The starting design is a 123-residue nanobody that sits against two helices and an adjoining loop of an archaeal Cas2, a CRISPR-associated endoribonuclease, using all three CDRs and part of its framework. Every structure and binding outcome here is computed by prediction, and none has been measured.

Target: MLTLVIYDITDDELRGRVAGFLKSKGLKRIQKSAFIGELADGDRASVEAGLRLLVRNSDRVNIQVFPLTPASYNRRSVIGVEYRYDDEGYLL

Starting nanobody: QVQLQESGGGLVQAGGSLRLSCTASGRNLNLYAMGWFRQAPGKDREFVAAIRWKDGSTDNAGSVKGRFTISRDNAKNTVYLQMNSLKPEDTAVYYCAADELVDEPSNTYELYWGQGTQVTVSS

The two are predicted to dock like this:
């Protein structure tokens, strides 16, 4: 199932760990703090578990995981300049 | 590769206590965190508790806060879950999980699971 992960993490080191973990699970960055990719149900559960192990229960961490249909994603509107990120998170 | 060996599950009466343990083994372990998850029949796997390996800081799910305590023996690569004041709602298969930092420059982590240990709390 197509899975969107968005986050707001104040700590720079933790933010980097979360991004690296999501990339290592095959998700691709679509915004500075947003990743998307196809995950089977077991892989999605493991992503959620890994995120819980990486972060502390803290007011400065918010991570949301959304199951999406391909139709809902493909119908999205993109407003402004479309940025592409490489695998390391740098703008192309 | 990391292998996780759980022990300590069983049958206990409500109000009782159990202590779970989980030992990580493997070549050149670089553990970032270990924790416990549980799955009751017909339900999704849920977070129970986690401990960071380097500094020992802990995090607990709200449903077990004050009743369950996660701790570690760093030298043995072992995590413990002390479960007190057990309730029938705590009945589940308990899974150990570990995040290993396999490549620090790229922030690459791999998640490993134990096979699970049954905890049954009778009323």
């Amino acid at each position: 199932m197509l899975t969107l992960v968005i986050y707001d993490i104040t700590d720079d080191e933790l933010r980097g760990r979360v991004a690296g973990f999501l990339k290592s699970k095959g998700l691709k960055r679509i915004q500075k703090s947003a990743f998307i990719g196809e995950l089977a149900d077991g892989d999605r559960a493991s992503v959620e578990a890994g995120l819980r192990l990486l972060v502390r229960n803290s007011d400065r961490v918010n991570i949301q995981v959304f199951p999406l249909t391909p139709a809902s994603y493909n119908r999205r509107s993109v407003i402004g300049v479309e940025y592409r990120y490489d695998d390391e998170g740098y703008l192309l | 590769q990391v292998q996780l060996q759980e022990s300590g599950g069983g049958l206990v009466q409500a109000g009782g206590s159990l202590r779970l343990s989980c030992t990580a083994s493997g070549r050149n372990l670089n553990l970032y965190a270990m924790g416990w998850f549980r799955q009751a029949p017909g339900k999704d796997r849920e977070f129970v508790a986690a401990i960071r390996w380097k500094d020992g800081s802990t995090d607990n799910a709200g449903s077990v806060k004050g009743r369950f305590t996660i701790s570690r023996d760093n030298a043995k690569n072992t995590v413990y879950l002390q479960m007190n004041s057990l309730k029938p709602e705590d009945t589940a298969v308990y899974y150990c999980a570990a995040d290993e930092l396999v490549d620090e420059p790229s922030n690459t982590y791999e998640l490993y699971w134990g096979q699970g240990t049954q905890v049954t709390v009778s009323s």

Numbering is sequential along each chain, with no antibody scheme applied. The nanobody's Y32, A33, F37, D99 and Y109 surround a hydrophobic patch formed by target F21, L53 and L54. Its L111 and W113 lie against target S46, A49 and G50, while CDR2 meets the target's V55–N57 loop. Both chains have an R52, so I'll specify which. Mutations are always in the nanobody, and each variant is made from and compared with the parent, the best design up to that point.

D99G+Y109S+L111Q is a far poorer predicted binder. In the parent, D99 touches target L53, Y109 covers R17, F21 and L54, and L111 rests against S46 and G50. The variant has no reliable pose, so its new contacts are unknown, but losing so much nonpolar surface from CDR3 is a plausible cause.

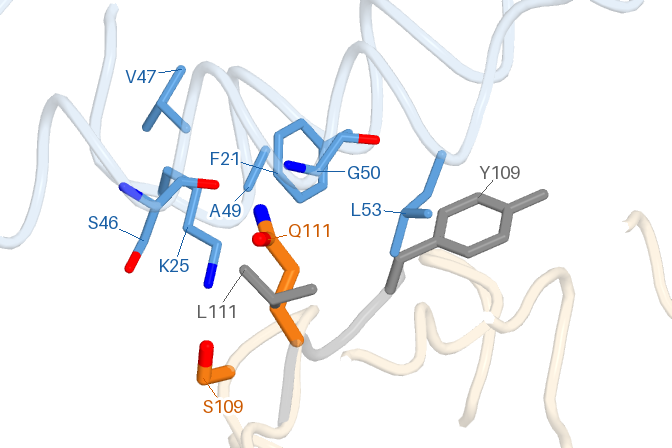
L111Q and Y109S laid onto the parent's pose near target F21, S46 and G50, with old side chains gray, new ones orange and target residues blue. In every panel, a dashed line is a polar contact in that particular model; only those that persist from model to model count as bonds in the text.

With A50D+R52V+T108R, predicted binding is much weaker and no dependable pose emerges. Nanobody R52 lay along target R56, despite their like charges, and hydrogen-bonded to the V55 backbone, which a valine side chain cannot do. A50 and T108 only grazed target L53 and S24, though an aspartate beside L53 could be costly to bury.

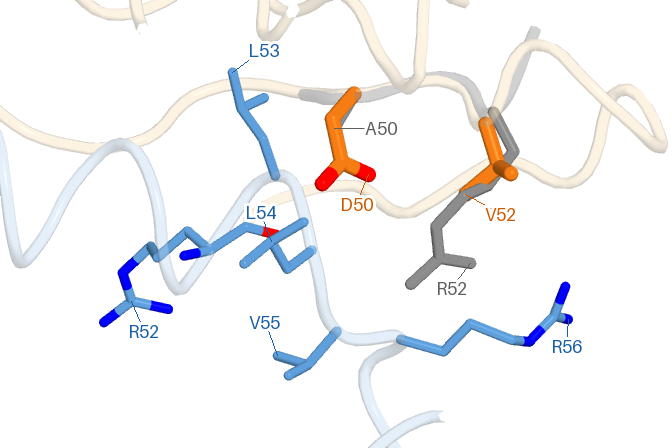
R52V and A50D laid onto the parent's pose, with target L53, V55 and R56.

A50K+N107Y+Y109S underperforms badly in silico. N107 had touched target R17 and hydrogen-bonded to the G16 backbone. The variant replaces that amide, strips the ring from position 109 and puts a charge near target L53. Without a trustworthy pose, any of these could be responsible.

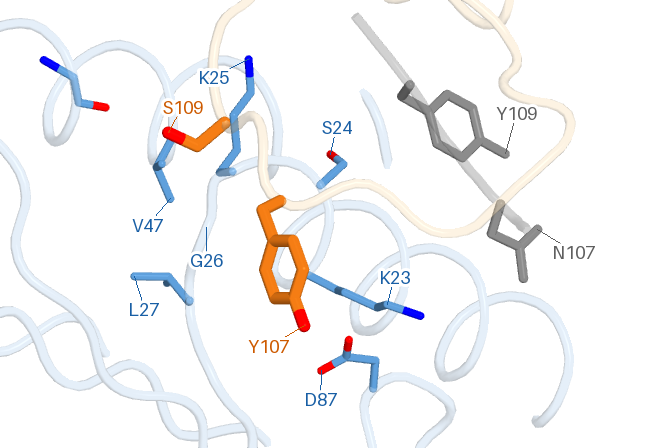
N107Y and Y109S laid onto the parent's pose, with target K23, S24 and K25.

Y32M+R52N+L111I is expected to reduce affinity sharply, and its placement is uncertain. Y32 had contacted target R17 and L54 and hydrogen-bonded to the L54 backbone. Methionine lacks its ring and hydroxyl, asparagine has less reach than arginine, and isoleucine branches closer to the backbone, which may fit poorly against target S46 and G50.

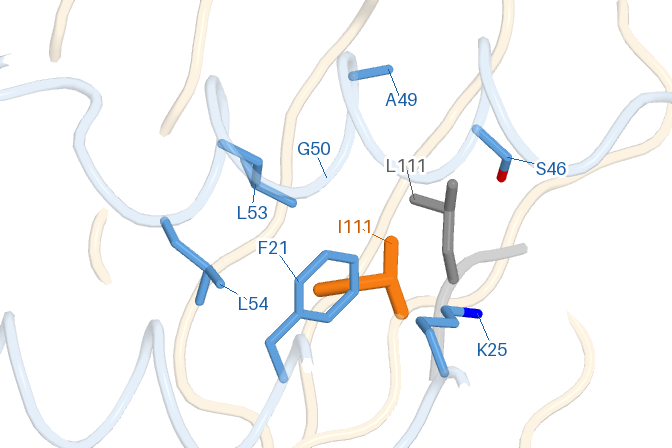
L111I with target S46, A49 and G50.

Y32F+D59N+L111E is predicted to destabilize the complex greatly, leaving no clear pose. D59 lay against target R56 and N57 and hydrogen-bonded to the N57 backbone. The first two mutations look mild, but they remove a hydroxyl and a negative charge close to target arginines. The third puts a carboxylate where leucine covered the helix.

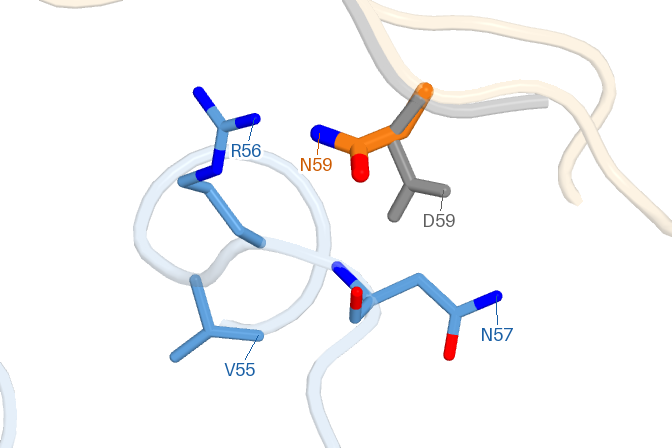
D59N laid onto the parent's pose, with target V55, R56 and N57.

For R52G+N107H+L111E, predicted binding is far weaker. The parent's contacts with target V55 and R56, G16 and R17, and S46 and G50 are all put at risk together. Glycine has no side chain to offer the loop, but no convincing pose shows which change matters most.

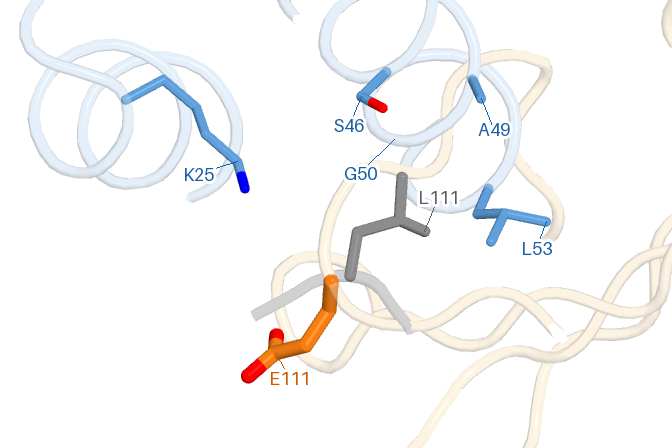
L111E laid onto the parent's pose, with target S46, A49 and G50.

Y32L+D59Y+N107L is a much poorer predicted binder, with no settled placement. All three original residues hydrogen-bonded to target backbone, at L54, N57 and G16 respectively. Leucine side chains cannot make such bonds and tyrosine is much longer than aspartate, so the added hydrophobicity may come at the price of polar anchoring.

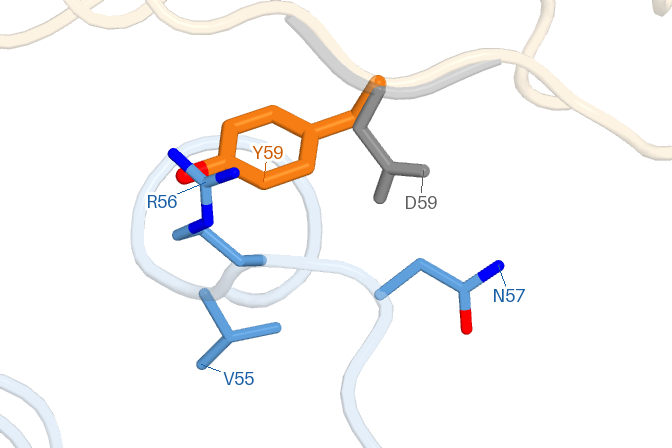
D59Y laid onto the parent's pose, with target V55, R56 and N57.

E100Q+V102T+T108D underperforms the parent by a wide margin in silico and cannot be placed with confidence. The contacts don't explain this: E100 and V102 had no consistent target partner, and T108 only brushed target S24. An effect on the shape of CDR3 is possible.

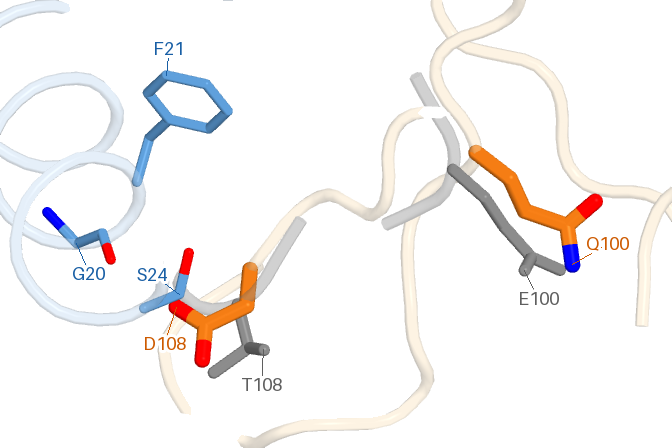
T108D and E100Q with target G20, F21 and S24.

M34F+N107Q+L111Q is expected to reduce affinity substantially, and its pose is unresolved. M34 scarcely reached target L53, and this position usually points into the nanobody core, where a ring could disturb the fold. Glutamine may also overshoot the bond N107 made to target G16, and it is more polar than the leucine at 111.

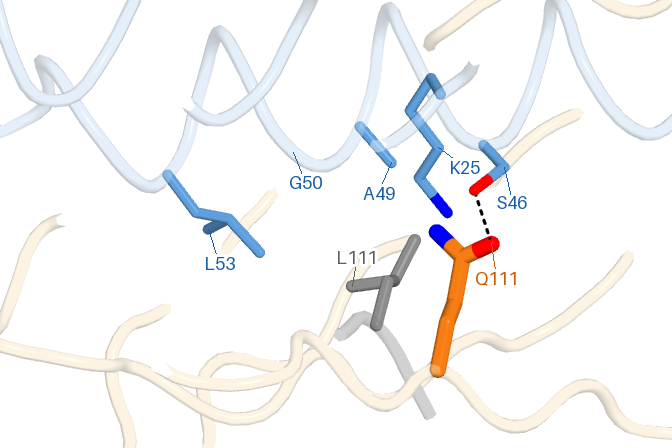
L111Q with target S46, A49 and G50.

R52Y+S106G+Y109F is a better predicted binder and becomes the parent. Nanobody Y52 still lies along target R56, now also touches L53, and hydrogen-bonds to the backbone of L53 instead of V55. Replacing a positive charge beside R56 with an aromatic ring plausibly relieves repulsion while keeping the contact.

G106 grazes target G20, as serine did. F109 keeps target L54 but loses R17 and F21 in this model, and Y32 also loses R17. The prediction thus improves despite some lost contacts, and no single mutation can be given the credit.

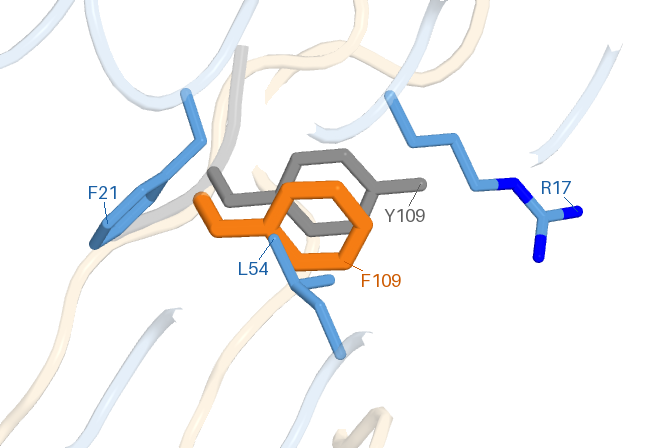
Y109F with target R17, F21 and L54.

L31N+Y52R+F109Y is predicted to destabilize the complex markedly and gives no reliable pose. It restores the starting residues at 52 and 109, giving up the tyrosine against target L53 and R56 and the phenylalanine against L54. That fits with one or both being useful, but L31, which had no stable target contact, changes too.

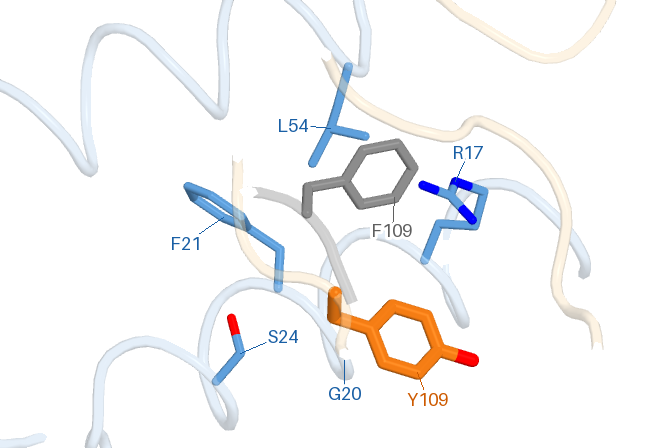
F109Y with target R17, F21 and L54.

With Y32G+A50G+D59S, predicted binding is much weaker and the placement doubtful. In this parent, Y32 touches and hydrogen-bonds to target L54, A50 skims L53, and D59 contacts N57 and forms a salt bridge with target R52. Trimming all three removes surface and charge, and the glycines may loosen the nanobody's backbone.

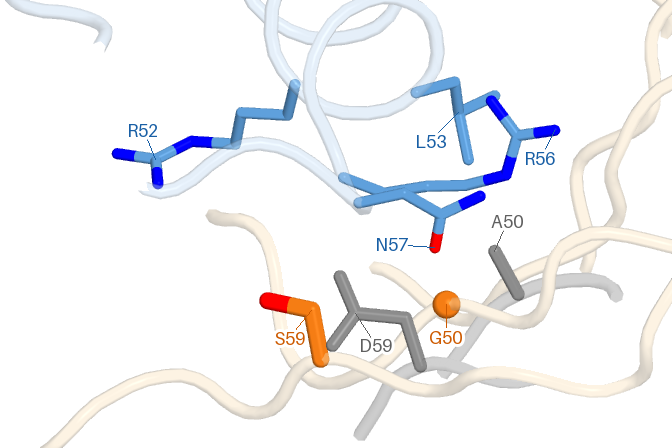
D59S and A50G with target R52, L53 and N57.

Y52L+D59N+N107S heavily underperforms in silico, with no dependable pose. Leucine lacks the ring and hydroxyl that Y52 presents to target L53 and R56, asparagine cannot keep the salt bridge to target R52, and serine may be too short to bond with target G16.

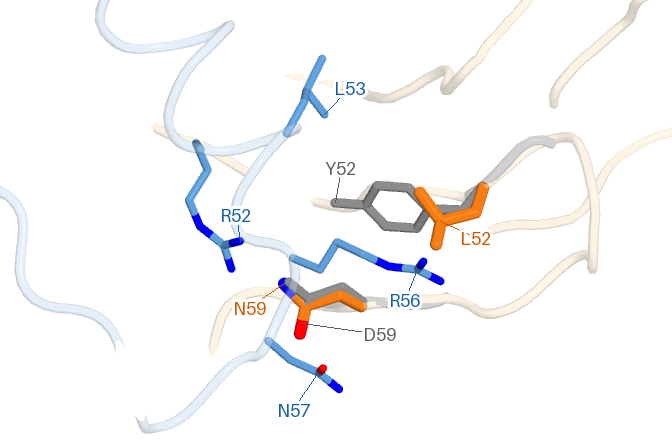
D59N and Y52L laid onto the parent's pose, with target R52, L53 and R56.

Y32G+Y52W+F109T is a far poorer predicted binder and has no well-defined pose. Y32 and F109 both lay against target L54, so removing their rings probably uncovers it. Tryptophan keeps an aromatic group at 52, but in this company we can't tell whether it would suit target L53 and R56.

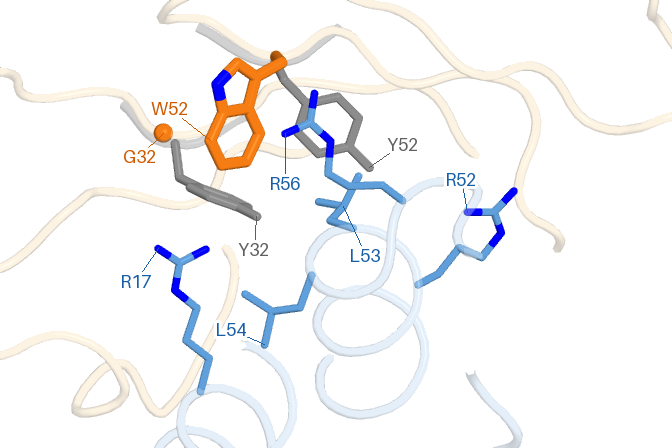
Y52W and Y32G laid onto the parent's pose, with target L53, L54 and R56.

S57G+D99L+E110D is expected to enhance affinity, and all three mutations carry into the new parent. D99 touched only target L53, whereas L99 reaches both L53 and L54. Leucine should suit that hydrophobic pair better than a carboxylate, which is costly to take out of water.

G57 gives up serine's hydrogen bond to target R56, and D110 loses glutamate's marginal contact with K25. That makes D99L the likeliest source of the gain, though it was not tried alone.

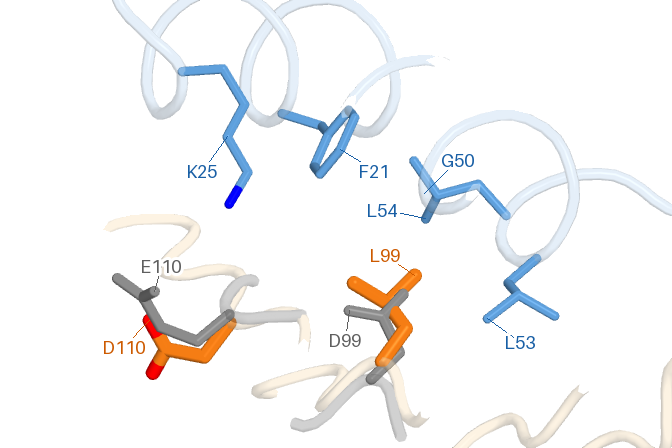
D99L and E110D with target K25, L53 and L54.

Y52A+D59P+L111N is predicted to destabilize the complex greatly, and the nanobody takes a different pose. A52 still touches target R56 but lacks the hydrogen bond that Y52 makes to the V55 backbone in this parent. P59 moves against target R52 and L53, abandoning aspartate's hydrogen bonds to N57. N111 hydrogen-bonds to target S46 where leucine simply rested against it, apparently too little to compensate.

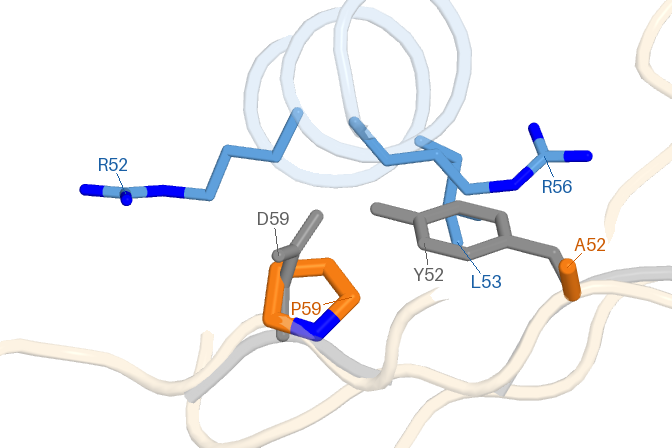
D59P and Y52A with target R52, L53 and R56, the parent laid onto the variant's pose.

The best design overall is the starting nanobody with R52Y+S57G+D99L+S106G+Y109F+E110D. It is a far better predicted binder than the start, although confidence in its modelled interface is only moderate.

Final nanobody: QVQLQESGGGLVQAGGSLRLSCTASGRNLNLYAMGWFRQAPGKDREFVAAIYWKDGGTDNAGSVKGRFTISRDNAKNTVYLQMNSLKPEDTAVYYCAALELVDEPGNTFDLYWGQGTQVTVSS

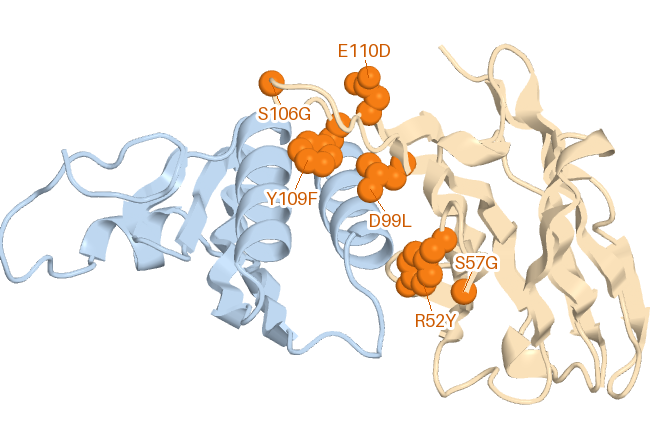
The whole final complex, with Cas2 pale blue, the nanobody pale orange and side chains that differ from the start as orange spheres.

For this target, the predictions favor a hydrophobic center with polar anchors around it. In the final model, nanobody L99 covers target L53 and L54, and F109 spans R17, G20, F21 and L54. Framework F37, F47 and W113 line the helix around target A49, R52 and L53, while L111 rests against S46 and W113 hydrogen-bonds to it.

At the edges, the predictions favor neutral aromatic or acidic side chains facing the target's arginines. Nanobody Y52 lies along target R56 and bonds to the V55 backbone, D55 and D103 form salt bridges with R56 and R17 respectively, and D59 hydrogen-bonds to N57.

They argue against a positive charge beside target R56, a carboxylate against L53, small polar residues at nanobody position 109, and charged or polar ones at 111. Every variant that altered nanobody Y32, A50, D59, N107 or L111 was a much poorer predicted binder, so those are best kept. Because the mutations always came in threes, these preferences remain inferences from combinations.